Q: The target is an acetyltransferase from an unclassified Thalassospira.

Target sequence: MAPTVNTVLPEVCFIGPYCVVGTGVTIGERVVLDSYTSVDPGVIIGDDTIVIYRASIGGGAKIGKNCVIGGFIPENTVIGDRSRILGTLTHLHSDASMDWDHHEDSEDSPVVESDVFVGLGALVVGGVKLGRKSYICAGAVVNSDVPEKHIVSRGGKVIHYREWNGKLRHSPFFLG

Starting minibinder: MKKVVSKSGKYSVVVSRDIKDPNKFYVEHFHNKDGYLYALGEPLRLPREEAEKAVEEIVKELKEKGEGPTVSPNPSN

Folding the sequences together gives this model.
Amino acid sequence: MAPTVNTVLPEVCFIGPYCVVGTGVTIGERVVLDSYTSVDPGVIIGDDTIVIYRASIGGGAKIGKNCVIGGFIPENTVIGDRSRILGTLTHLHSDASMDWDHHEDSEDSPVVESDVFVGLGALVVGGVKLGRKSYICAGAVVNSDVPEKHIVSRGGKVIHYREWNGKLRHSPFFLG
Amino acid sequence: MKKVVSKSGKYSVVVSRDIKDPNKFYVEHFHNKDGYLYALGEPLRLPREEAEKAVEEIVKELKEKGEGPTVSPNPSN
């Protein structure tokens, strides 16, 4: 006798082929889970968020409204509204000899504020805070907090957008 | 939205409305295993009347295989 699944899908949504949705998940109205995405138990996804094909959301993560999720989101991560995450967020994994079958998950997860962009191939490590309207360039590695309206270059420099030497300095992304 | 669950609980069919076109509906099969929903393939995108007929045909097929659903005609209430 199979258990009853308690996740209820909203009236208006799209769940693409080969998605996997865990128990106790809350999916907002007009959410898209594109093909091959996974949403682990206890996840909350706000209205109008799009999860791009092959993205993976760890258990208990809280995703805001109007987000784009295209990468990996570890357990218990908080992502504010209108943020676009194309890269990988991860726990620090400070104990390399941890017993994966018998461990307790106690590491801090990233906190991503609203209107943040994390570029493709970027890696955000550990319990860092990405401030509102911060912009993580493609391929950058982030292991410390990023202040509001700062850009993190591929080389790891953290620069206020007005000091950026390039076209991104003029992007409307930072206005507001 | 309408949900039909097979007798064993292993399968379900869900009807949801299209995000952009209120006259289109997705009819989608799920495998239920270990508390997870597994989307089994491409959802059918159909007008309302055709979506309702598609669900009726799926229920008929389930009954022929001994998996006819338990009575819960309005799970969206």

A: All structures and binding effects here are predicted by computation, not measured.

Q: The first variant changes binder serine 16 to asparagine and leucine 40 to valine. Ser16, on strand 2, grazes target Pro10, Glu11 and Cys13; loop residue Leu40 grazes target Tyr18. Is the target predicted to be bound less tightly?

A: Yes, less tightly. Asn16 packs against target Cys13, while Val40 has no steady contact. Neither mutation can be blamed alone, and the starting design stays.

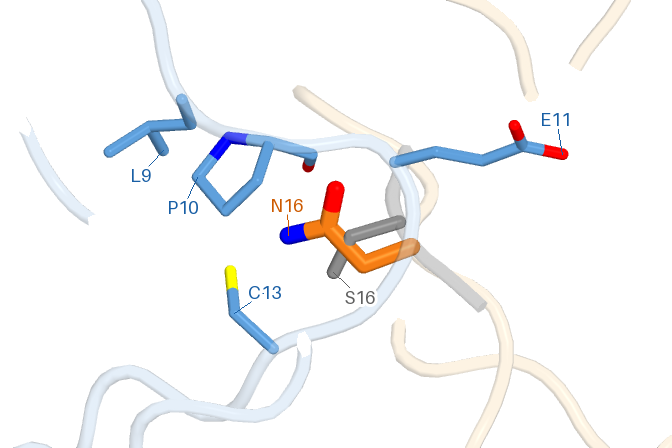
Serine 16 to asparagine, with the old side chain gray, the new one orange, and target Leu9, Pro10, Glu11 and Cys13 blue. These views use one predicted model apiece and draw its polar contacts as dashes; some don't hold up in repeat predictions, and the text doesn't count them.

Q: Next come serine 12 to methionine, at a strand 2 position without steady target contact, and glutamate 42 to methionine, in a loop against target Pro17. Is this a worse binder in the predictions?

A: No, it binds better, and both mutations carry forward. Met12 brushes target Val5, Met42 keeps the Pro17 contact, and binder Val14 now meets target Leu9. Methionine may suit proline's nonpolar ring better than a carboxylate does, though either mutation could contribute.

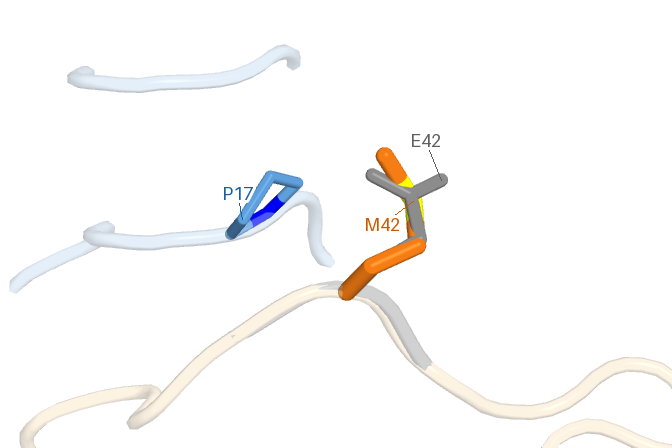
Glutamate 42 to methionine, beside target Pro17.

Q: Binder loop residue Pro43 rests on target Phe14. Which way does proline 43 to tyrosine push predicted binding?

A: Sharply downward. The binder can no longer be placed confidently. Proline's compact, rigid ring may shape this loop to fit Phe14.

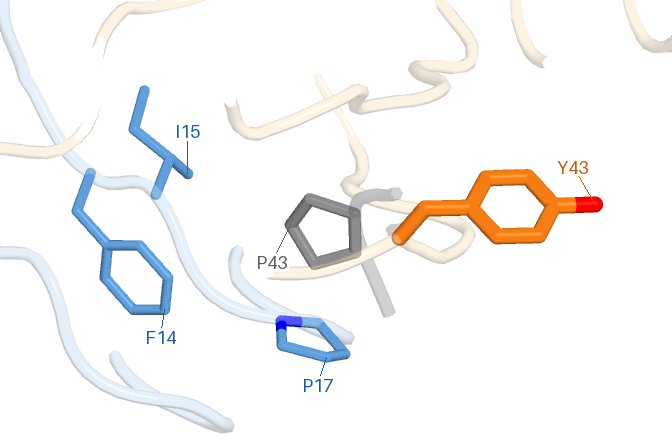
Proline 43 to tyrosine, with target Phe14, Ile15 and Pro17.

Q: On binder strand 3, Tyr26 packs against target Phe14 and Asn32 grazes target Val5; Met42 meets target Pro17. Is looser binding expected after tyrosine 26 to valine, asparagine 32 to leucine and methionine 42 to tyrosine?

A: Yes, looser. Leu32 packs against Val5 and Tyr42 against Pro17, but Val26 hardly reaches Phe14, and binder Arg17 loses its backbone hydrogen bond to target Glu11. These losses may outweigh the new packing.

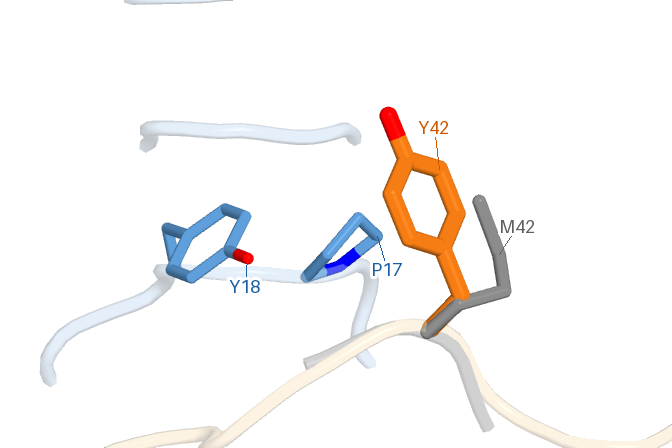
Methionine 42 to tyrosine, with target Pro17 and Tyr18.

Q: Now take serine 16 to aspartate, leucine 37 to tyrosine and proline 43 to lysine. Ser16 skims target Glu11 and Cys13, and Pro43 meets target Phe14. Leu37, on strand 4, touches target Val5 and pairs backbones with target Val21. Is the modelled binder worse?

A: Yes, far worse, with no reliable pose. Losing Pro43 may again be enough, though the other mutations could also hurt.

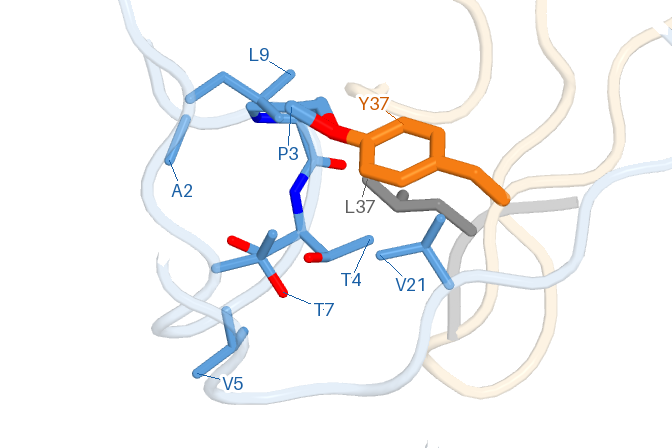
Leucine 37 to tyrosine, with target residues including Val5, Leu9 and Val21.

Q: Which way does predicted binding move with lysine 33 to valine on strand 3, alanine 54 to serine in the helix and asparagine 74 to phenylalanine in a loop? None of the old residues steadily touches the target.

A: Upward, and all three carry forward. The new residues make no steady contact either. Binder Asn32 gains a hydrogen bond to the backbone of target Pro3, so the benefit may be indirect.

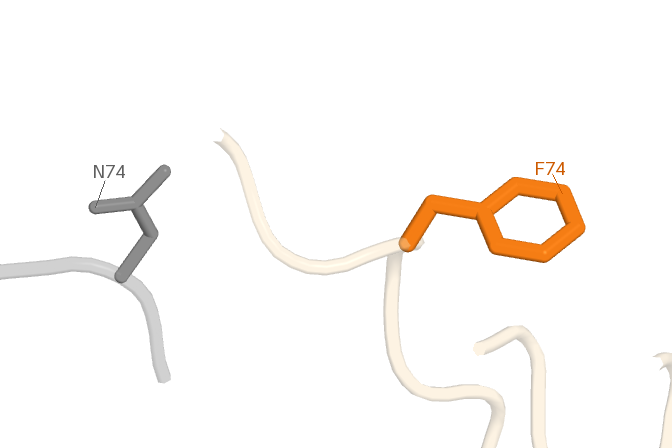
Asparagine 74 to phenylalanine, with the old binder laid onto the new pose and no target residue close enough to draw.

Q: Binder Val14, on strand 2, meets target Leu9; loop residue Gly35 skims target Pro3 and Val21 through Thr23; Tyr38, on strand 4, meets target Val20. Do valine 14 to leucine, glycine 35 to proline and tyrosine 38 to glutamine loosen predicted binding?

A: Yes, greatly, and no trustworthy pose emerges. Proline might distort the turn, or the other mutations might spoil nonpolar packing; their effects cannot be separated.

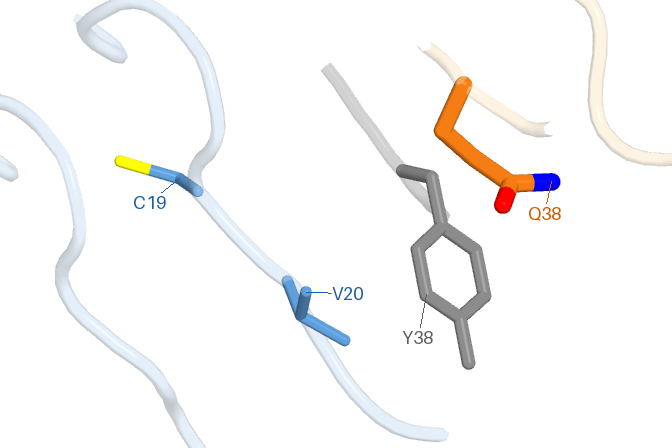
Tyrosine 38 to glutamine, with the variant laid onto the earlier design's pose beside target Cys19 and Val20.

Q: In the binder's loops, Asp34 brushes target Pro3 and Thr23, and Gly41 brushes target Pro17 and Tyr18. Do aspartate 34 to lysine and glycine 41 to alanine make a worse binder than the best design so far?

A: Yes, it is predicted to bind worse. Lys34 retains only a light touch on Pro3, and Ala41 on Pro17. Reversed charge or reduced backbone freedom could be responsible.

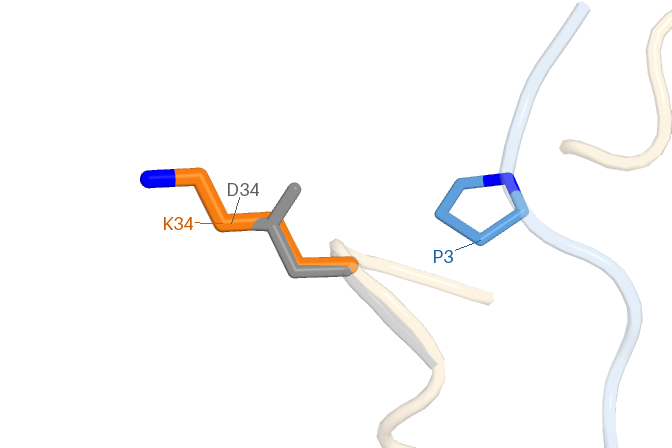
Aspartate 34 to lysine, near target Pro3.

Q: Binder loop residue Ser8 just reaches target Ala2. Where does serine 8 to arginine push computed binding?

A: Downward. Arg8 finds no steady contact, so a small residue may fit better beside the target's N-terminus.

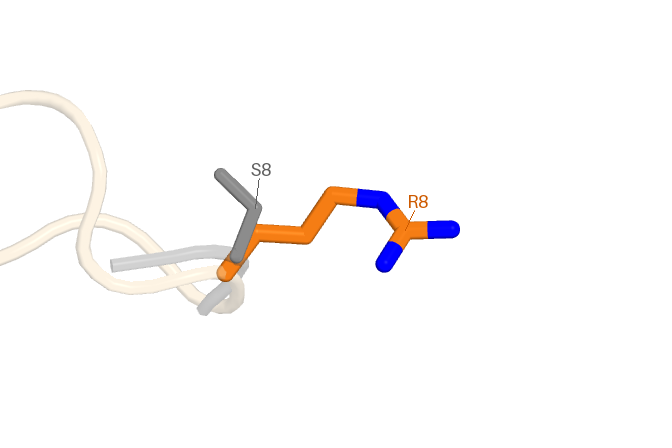
Serine 8 to arginine, with no target residue near enough to show.

Q: Binder Ser16 lightly touches target Glu11 and Cys13. Is the predicted grip weaker after serine 16 to phenylalanine?

A: No, stronger, and the mutation is kept. Phe16 packs against target Leu9, Cys13 and Ile15, and binder Arg17 gains packing against Glu11. The ring probably covers a hydrophobic patch that serine leaves unfilled.

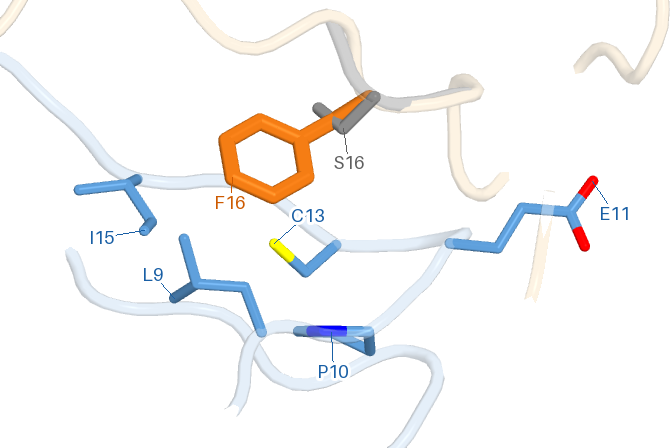
Serine 16 to phenylalanine, with target residues including Leu9, Cys13 and Ile15.

Q: Binder Met42 lies against target Pro17. Does methionine 42 to glutamate give a worse predicted binder?

A: Yes, far worse, and its placement becomes uncertain. This supports a nonpolar preference beside Pro17, although the starting design tolerates glutamate here, so the size of the drop is unexplained.

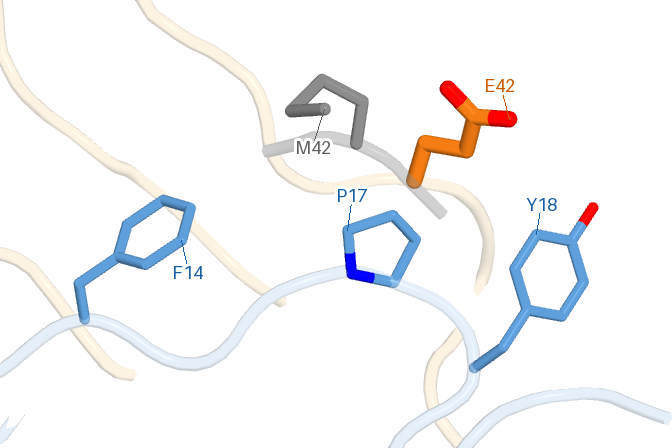
Methionine 42 to glutamate, with target Phe14, Pro17 and Tyr18.

Q: Binder loop residue Ile19 nestles against target Val12, Cys13 and Arg30. Which way does modelled binding go with isoleucine 19 to tyrosine plus methionine 42 to aspartate, beside target Pro17?

A: Steeply downward. Tyr19 only grazes Val12 and Arg30, and Asp42 scarcely reaches Pro17. Tyrosine may be too bulky, and an acid again seems ill suited to position 42, but neither effect is isolated.

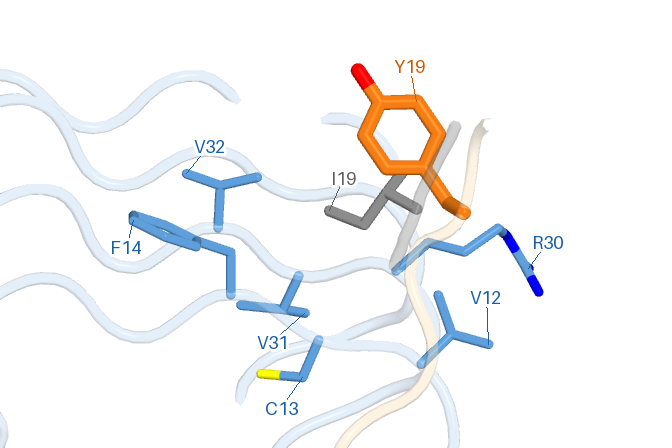
Isoleucine 19 to tyrosine, with target residues including Val12, Cys13 and Arg30.

Q: Binder Phe16 covers target Leu9, Cys13 and Ile15. Is binding expected to be less tight after phenylalanine 16 to alanine?

A: Yes, less tight. Ala16 merely brushes target Glu11. Binder Arg17 loses its backbone hydrogen bond and salt bridge to Glu11, which engages binder Met1 instead. A methyl group is apparently too small for this patch.

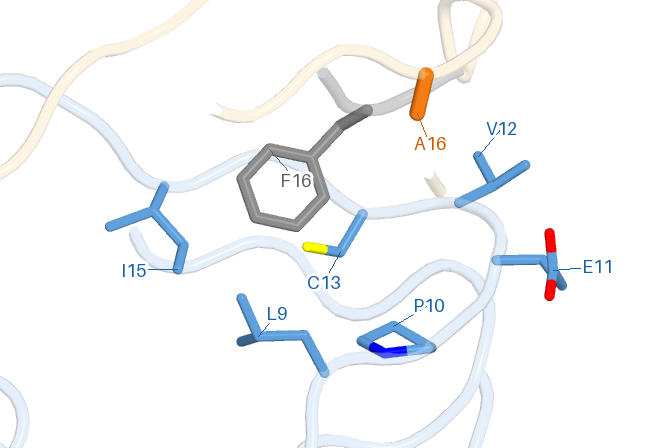
Phenylalanine 16 to alanine, with target residues including Leu9, Glu11, Cys13 and Ile15.

Q: Binder loop residue Lys7 has no lasting target contact. Is the binder worse after lysine 7 to glycine?

A: No, it is predicted to bind about the same, probably because neither residue engages the target. The best design so far keeps lysine.

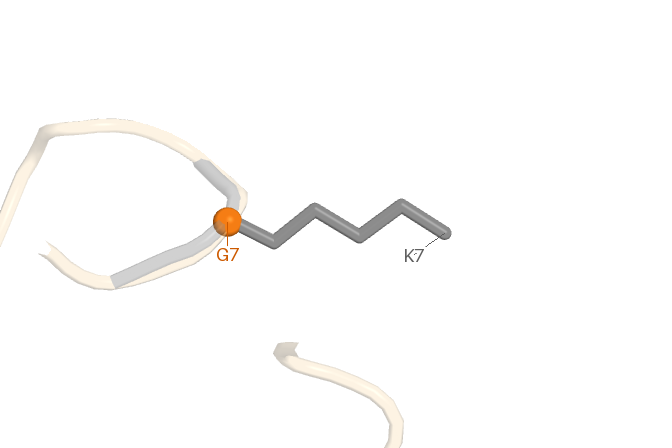
Lysine 7 to glycine, with no target residue close enough to appear.

Q: Binder Arg17, on strand 2, pairs backbones with target Glu11 and Cys13, packs against Glu11 and Val12, and forms a salt bridge with Glu11. Ile19 meets target Val12, Cys13 and Arg30; terminal Asn77 has no steady contact. Where do arginine 17 to tyrosine, isoleucine 19 to leucine and asparagine 77 to tyrosine push predicted binding?

A: Downward. Tyr17 keeps the packing but loses the salt bridge and the Cys13 hydrogen bond. Leu19 shifts to target Cys13 and Phe14, and Tyr77 stays unengaged. The losses at positions 17 and 19 are both plausible causes.

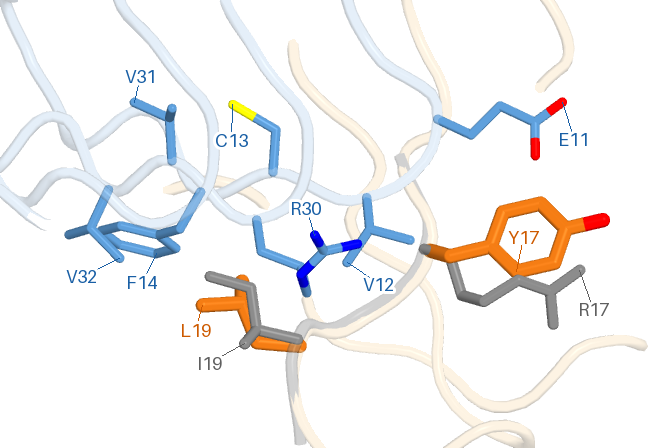
Isoleucine 19 to leucine and arginine 17 to tyrosine, with target residues including Glu11, Val12, Cys13, Phe14 and Arg30.

Q: Which design is best overall?

A: The one carrying Met12, Phe16, Val33, Met42, Ser54 and Phe74, which is predicted to bind far better than the start.

Final sequence: MKKVVSKSGKYMVVVFRDIKDPNKFYVEHFHNVDGYLYALGMPLRLPREEAEKSVEEIVKELKEKGEGPTVSPFPSN

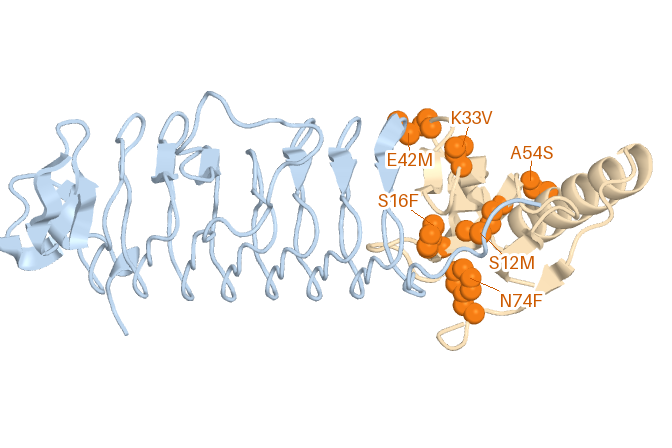
The final complex, with the target pale blue, the binder pale orange and side chains that differ from the start as orange spheres.

Q: What does this target want from a binder?

A: The predictions favor nonpolar packing around backbone hydrogen bonds. Those bonds join binder Arg17 to target Glu11 and Cys13, Leu37 to target Val21, Ala39 to target Tyr18 and Cys19, and Ser8 to target Ala2.

Single mutations support a large hydrophobic ring at binder position 16, against target Leu9, Cys13 and Ile15; methionine at 42, against target Pro17; proline at 43, against target Phe14; and serine over arginine at 8. Combined mutations suggest, less firmly, keeping Arg17 for its salt bridge, branched Ile19 against target Val12, and aromatic Tyr26 against Phe14.

The predictions disfavor an acid at 42, a small side chain at 16 and replacing Pro43.